The starting design was a nanobody (VHH) modelled against a largely helical surface of a molecular chaperone from Lachnospiraceae, possibly a single domain of that protein. All structures were computed and all binding outcomes were inferred from them, with nothing measured.

Target sequence: MEDNRKEQVEALEALKDYNPKICKALNEIIPELKGEKKEDTQEYVDHIFRGVNWELQVINGTLSLLNEKEEQISKSKLNDIIAHINDAYVSKMDEKLAQVIEEELLPFAKALGGCVEKALA

Starting nanobody: EVQLVESGGGTVQPGGSLRLSCEVSGTDFNFQTLGWDRQAPGKQRELVATINLFGITKYADSVKGRFAISRDKDKNTVYLEMNNLKPEDTAVYYCDVETLKPGSFKGERSWGQGTQVTVSS

Structure prediction before any mutation:
């Protein structure tokens, strides 16, 4: 039989360790997108979203454990955040992307650490 | 189980165009990185293009500017638009999906049966 729970725990441990780096990067990129652009801003955006992509895949793959004690993370909210980022990213409008990051993605990422700790307790 | 059904392959002259389609089922389409690989006779399979949850794309250097990956979330379908085709593009093209299984942060790749693209002068 598969020990799916062990694998979910390992994934959440990795997510817990990684997430603070994402939160820091999101805080740094917001003002860059709002007009404090650097030569490497777009490269940084792409790097950040590779990390966020991984986090969201882990969350989706561990939802049963994350929500075992109580519902902490809504899949419909995850889908909404993904859709809004997608729309903003393909639009090439930096201000729109900054707004989605600041109002939706960053608050979600900040809350994620606590959700993971509660699931692992 | 994940199912991938490719279509749209065929024979074209150099400089021609083809559009490949891949219908994906058995997985949460919105949370996956989708892509196209190809394998020419006697060569290793190579990555051609990917598109992640956010619509961020990557391309092999050999196809940049000529190929475009896209998706339609309502149809659970990923596309590869191939333009200015060259004889070296002749290969079997495979749609792929990389997923994180519940409880695992390692990816698992699934492929379809493939569709033949032949570019002959």

Residues were numbered sequentially along each chain, not by an antibody scheme. In the binder's CDR1, D28 formed a salt bridge with target K75, and F31 lay against target N60, K75, L78, N79 and I82. In CDR2, N52 met target N53, while L53, F54 and I56 covered a mostly nonpolar patch that included target F49, V52, L56, I82, I85 and Y89. In CDR3, L100 rested on target Q57 and V58, G103 hydrogen-bonded to target G61 through both backbones, and F105 met target A11 and W54. Each round made replacements in the best binder so far, termed the reference.

In round 1, predicted affinity following D28→E + K58→Q + E98→D fell far below that of the starting design. Previously, D28 had paired with target K75, E98 had grazed target Q57, and K58 had made no lasting contact. The variant could not be placed reliably, so although every replacement was fairly conservative, the loss could not be traced to any one of them.

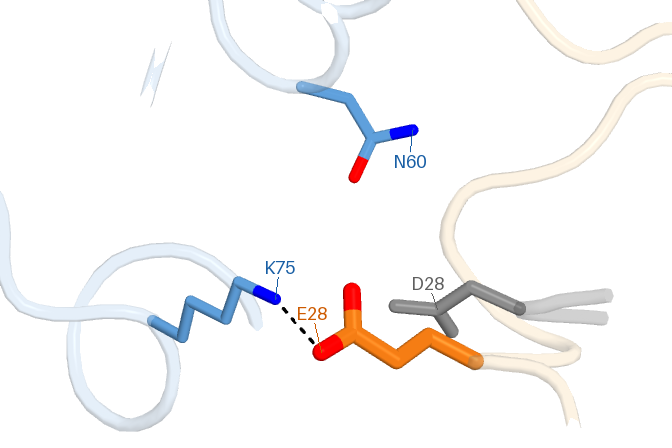
Binder D28→E beside target N60 and K75, with the old side chain gray, the new one orange and target residues blue. Only one of the repeated predictions is pictured each time, with dashes for its possible hydrogen bonds; the text goes by what most predictions agree on, which may be fewer bonds.

With L53→H in place in round 2, the binder was predicted to underperform the reference by a wide margin. Leucine had fitted among target N53, L56, Q57 and I82, with a backbone hydrogen bond to N53. Histidine gave no trustworthy bound arrangement, perhaps because its rigid, polar ring suited this partly nonpolar site poorly.

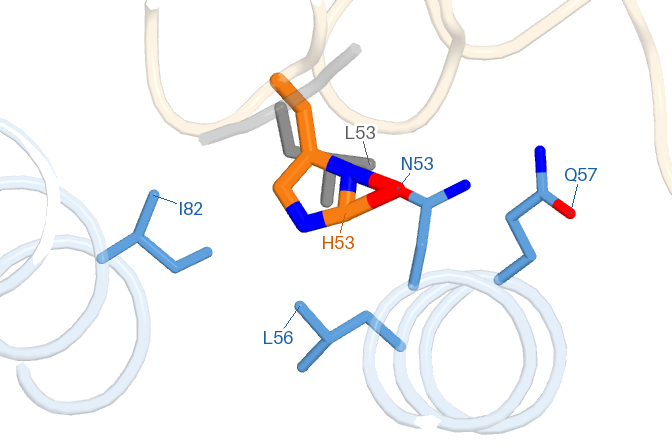
Binder L53→H among target N53, L56, Q57 and I82.

With T33→K in round 3, the modelled complex seemed about as tightly bound as the reference. Threonine had only brushed target N53 and Q57, and lysine brushed Q57 alone. The added charge apparently found no partner, and the replacement was not kept.

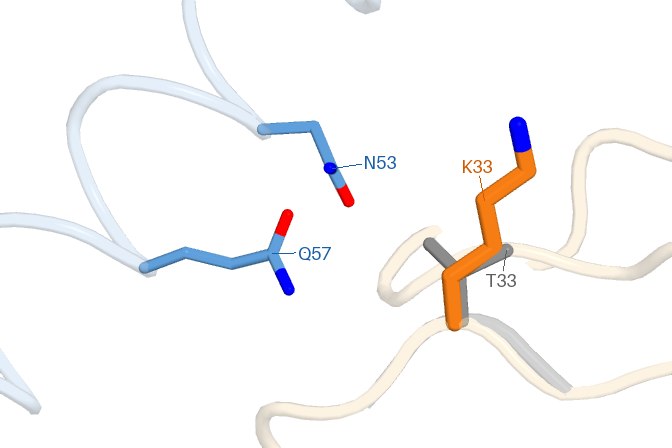
Binder T33→K near target N53 and Q57.

The binder bearing N30→S in round 4 performed much like the reference in the predictions. Both small polar side chains made only glancing contact with target N79, consistent with a peripheral position. Asparagine stayed.

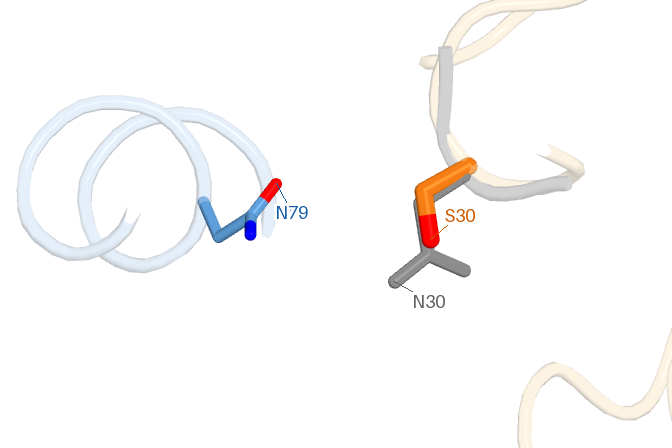
Binder N30→S near target N79.

In round 5, predicted affinity was roughly maintained following L100→V. Leucine had reached target Q57 and V58, whereas the shorter valine met only Q57, suggesting that the V58 contact contributed little. The reference was unchanged.

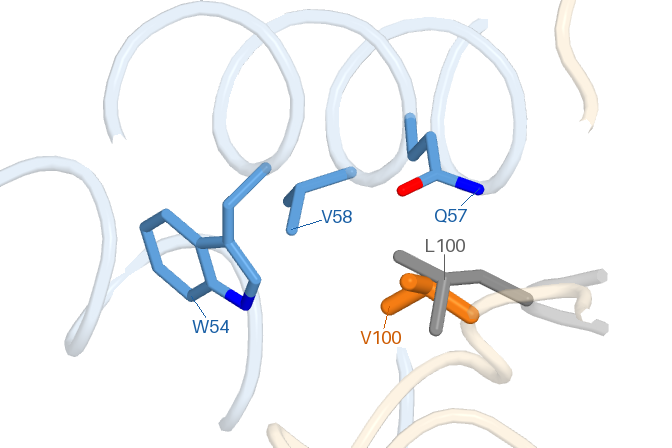
Binder L100→V with target W54, Q57 and V58.

With L53→V in round 6, the binder appeared to match the reference in computed binding. Valine kept the backbone hydrogen bond to target N53 and the packing against N53 and I82, but gave up target L56 and Q57. A new hydrogen bond from binder T33 to target N53 may have compensated. The starting design remained the reference.

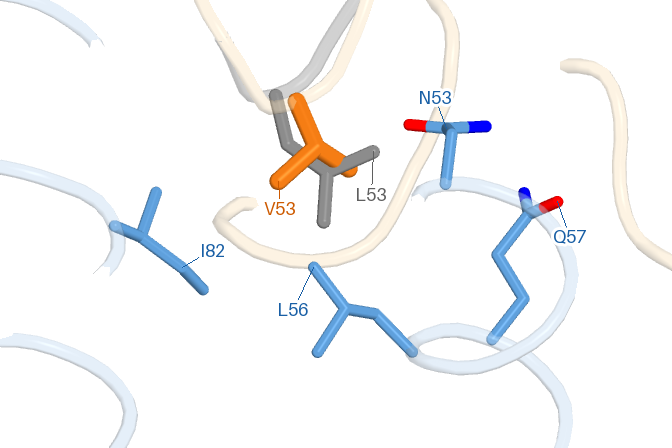
Binder L53→V among target N53, L56, Q57 and I82.

With T33→V + L100→V + F105→Y in round 7, the modelled complex seemed more tightly bound, and this variant became the reference. Position 33 remained marginal, and V100 again met target Q57 without V58. Where F105 had lain against target A11 and W54, Y105 covered target E10, A11 and A14 and made a backbone hydrogen bond to W54. Binder Q32 and E98 also gained hydrogen bonds to target Q57, the latter involving backbone. Tyrosine was a plausible contributor, but this round did not separate the replacements.

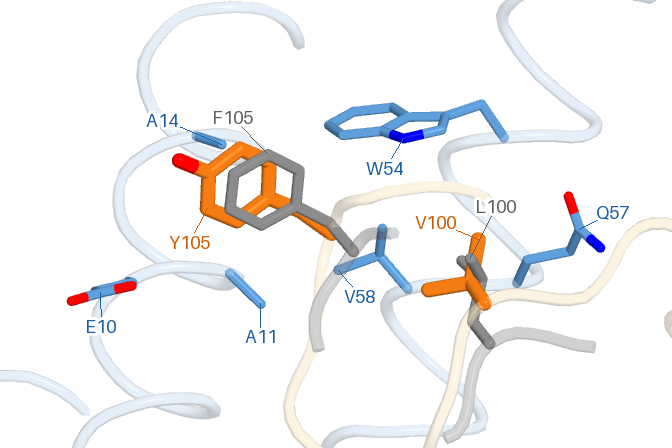
Binder F105→Y and L100→V with target E10, A11, A14, W54, Q57 and V58.

The binder bearing I56→V in round 8 outperformed the reference in predicted binding and was carried forward. Valine retained isoleucine's contacts with target F49 and Y89 and added target D46. Binder F54 gained a backbone hydrogen bond to target N86, while binder L53 lost contact with target L56. The smaller side chain may have let CDR2 settle more favorably.

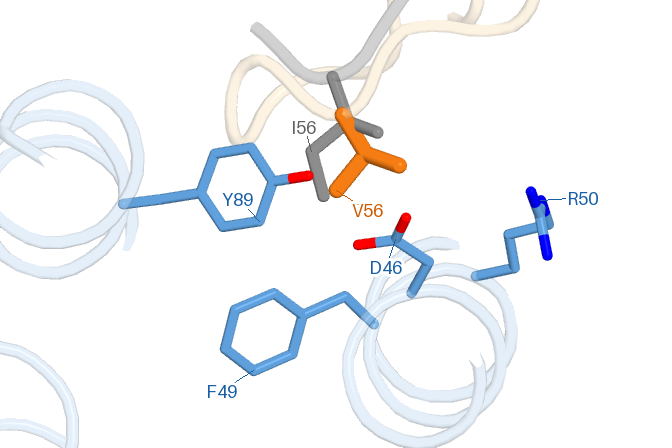
Binder I56→V with target D46, F49, R50 and Y89.

In round 9, predicted affinity decreased following the reversion Y105→F, so tyrosine was retained. Both rings contacted target E10, A11, A14 and W54 with the same backbone hydrogen bond, and local contacts therefore did not explain the difference. Elsewhere, binder D28 lost a hydrogen bond that the reference made to target N60, hinting that the hydroxyl influenced how the whole binder sat.

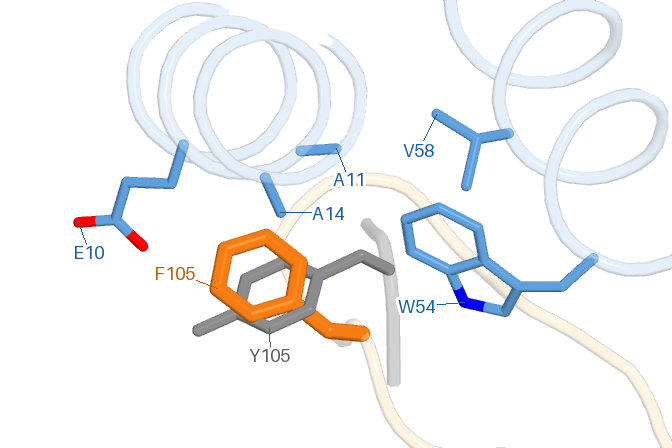
Binder Y105→F with target E10, A11, A14, W54 and V58.

With G107→Q in place in round 10, the binder was predicted to outbind the reference by a large margin and succeeded it. Glycine had made no consistent contact, whereas glutamine lay against target W54, presumably because its long side chain could cover part of the indole ring. Binder F31 also gained a backbone hydrogen bond to target N53, and binder L53 regained target L56, although binder F54 no longer rested against target N53.

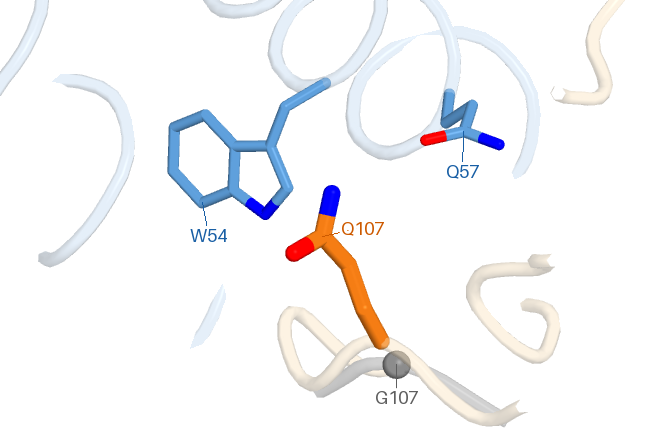
Binder G107→Q beside target W54 and Q57.

With F31→S + G55→V + V100→P in round 11, the modelled complex seemed far more loosely bound. Serine lost phenylalanine's packing against target L56, N60, K75, L78 and I82 and its backbone hydrogen bonds to target N53 and Q57. Proline only skimmed Q57, and the polar links from binder D28 and Q32 disappeared. V55 met target Y89 more fully than glycine had, but this and other CDR2 gains evidently did not compensate. No single replacement could be blamed from this round alone.

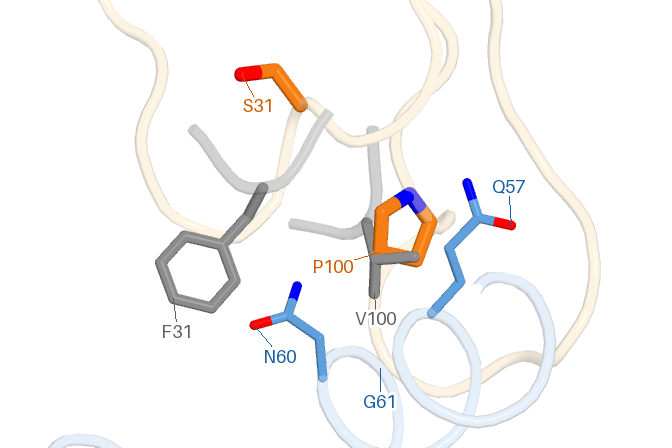
Binder F31→S and V100→P near target Q57, N60 and G61, with the old binder superimposed on the new pose.

The binder bearing D28→T in round 12 greatly underperformed the reference in the predictions. Aspartate had hydrogen-bonded to target N60 and paired with target K75, while neutral threonine merely grazed N60. Binder F31 gained packing with target Q57 but left K75 and L78, and binder Q32 lost its hydrogen bond to Q57. The carboxylate thus seemed to help position the rest of CDR1.

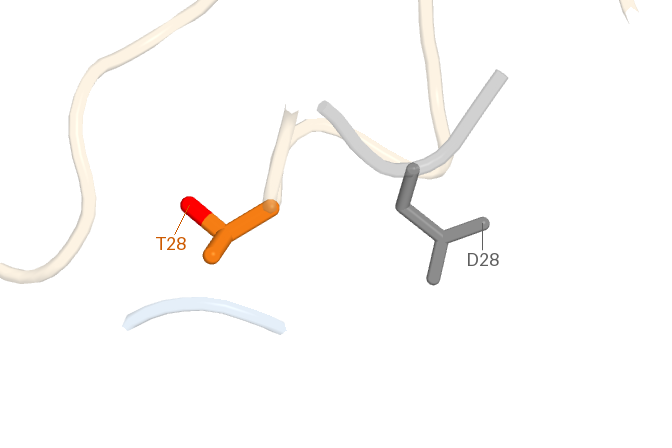
Binder D28→T, with the old binder superimposed on the new pose.

In round 13, predicted affinity following N30→G decreased relative to the reference. Asparagine had lightly touched target I82, and glycine made no persistent contact. Binder F31 lost its backbone hydrogen bond to target N53, and binder Y105 its packing against target W54. Because serine had been tolerated here in the starting design, added backbone flexibility was a likelier cause than loss of the amide.

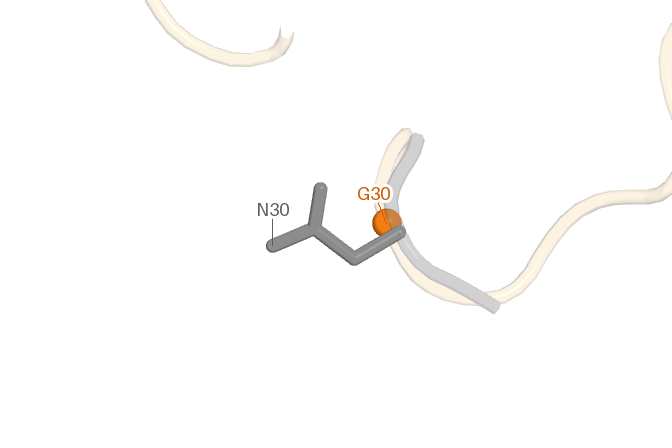
Binder N30→G in close-up.

With D28→Y in round 14, the binder was predicted to fall far short of the reference. Tyrosine replaced neither the salt bridge to target K75 nor the hydrogen bond to target N60. Binder F31 again left target L78, and binder Q32 again lost its bond to target Q57. Similar results from a small and a large neutral residue pointed to the missing charge.

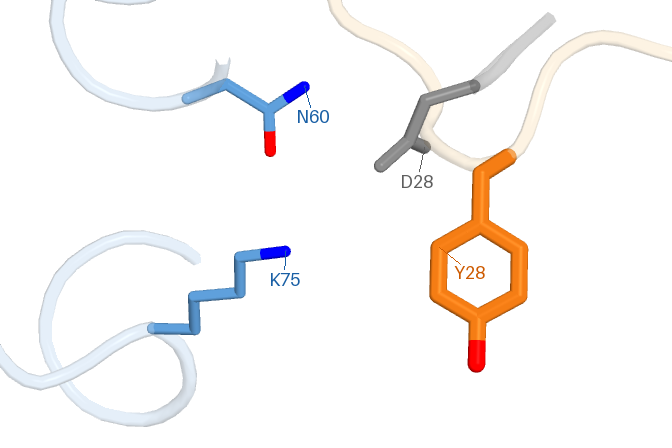
Binder D28→Y beside target N60 and K75.

With F54→I + G55→Y + G103→A in round 15, the complex was predicted to be much more loosely bound. F54 had contacted target F49, V52, L56, I82 and I85, G55 had sat at the edge of target N86 and Y89, and G103 had bonded to the backbone of target G61. No dependable placement emerged for the variant. Removal of the ring and crowding at either glycine were possible causes that could not be distinguished.

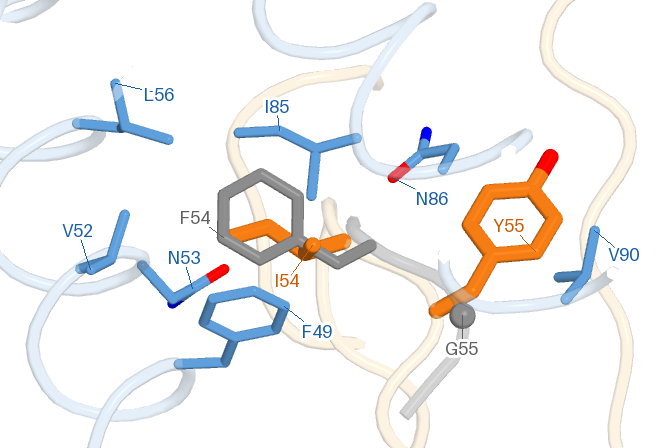
Binder F54→I and G55→Y with target F49, V52, N53, L56, I85, N86 and V90.

The binder bearing D28→I + F54→I + G55→I in round 16 underperformed the reference severely in computed binding. I28 lost aspartate's links to target N60 and K75. I54 kept target F49, V52 and I85 but not L56, I82 or the backbone hydrogen bond to N86. Although binder I55 and L53 now engaged target N86, binder F31 and Q32 lost their hydrogen bonds. Removing D28 had been very costly by itself, so the effects of the other replacements remained unresolved.

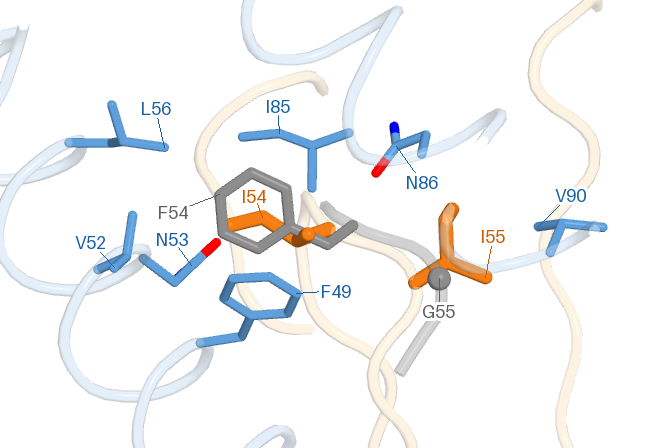
Binder F54→I and G55→I with target F49, V52, N53, L56, I85, N86 and V90.

In round 17, predicted affinity dropped sharply following F31→R. The phenyl ring had occupied a site lined by target L56, N60, K75, L78 and I82, and the arginine variant could not be positioned with confidence. A positive charge was probably unfavorable among these aliphatic residues and next to the lysine.

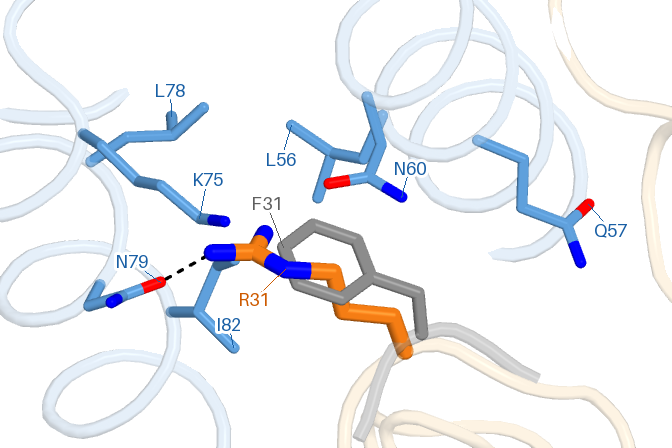
Binder F31→R among target L56, Q57, N60, K75, L78, N79 and I82.

With F31→S alone in round 18, the binder was predicted to bind far more weakly than the reference. Serine kept the backbone hydrogen bond to target N53 but lost that to target Q57 and all of the ring's packing, while binder D28 lost its hydrogen bond to target N60. This replacement was thus sufficient for a large loss like that of round 11, probably because it left the nonpolar site unfilled.

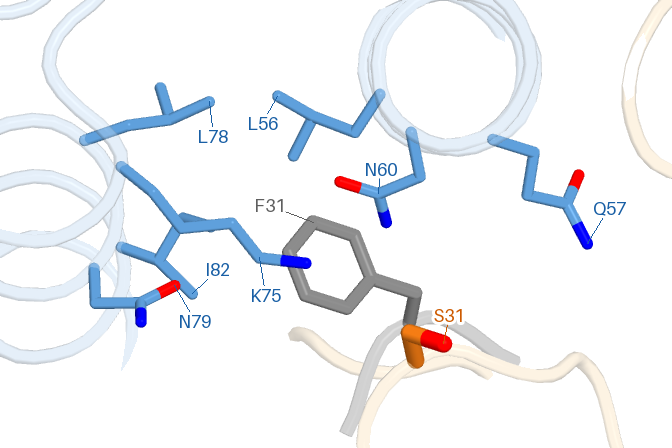
Binder F31→S among target L56, Q57, N60, K75, L78, N79 and I82.

The best design overall was that of round 10, carrying T33→V + I56→V + L100→V + F105→Y + G107→Q. Its interface was modelled with confidence, and its predicted binding was far better than that of the starting design.

Final nanobody: EVQLVESGGGTVQPGGSLRLSCEVSGTDFNFQVLGWDRQAPGKQRELVATINLFGVTKYADSVKGRFAISRDKDKNTVYLEMNNLKPEDTAVYYCDVETVKPGSYKQERSWGQGTQVTVSS

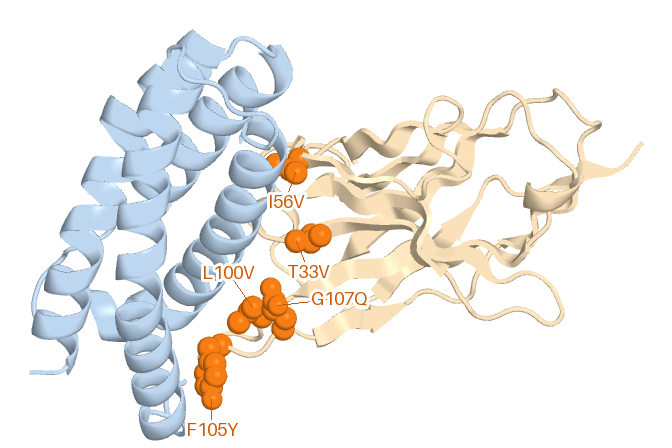
The whole final complex, with the target pale blue, the binder pale orange and side chains that differ from the start as orange spheres.

Taken together, the predictions favored a binder anchored in CDR1 by aspartate at position 28, facing target K75 and N60, and phenylalanine at 31, filling the site around target L56, L78 and I82. In CDR2 they favored an aliphatic leucine or valine at 53 and valine over isoleucine at 56, beside target F49 and Y89. Binder F54 covered the adjoining nonpolar patch, although neither it nor the glycines at 55 and 103 were tested singly. In CDR3 they favored tyrosine over phenylalanine at 105 and, most strongly, glutamine over glycine at 107, both against target W54. Binder positions 33 and 100 were more permissive, accepting threonine or lysine and leucine or valine, respectively, with little change. The predictions disfavored neutral residues at 28, glycine at 30, a small polar or positively charged residue at 31, and histidine at 53.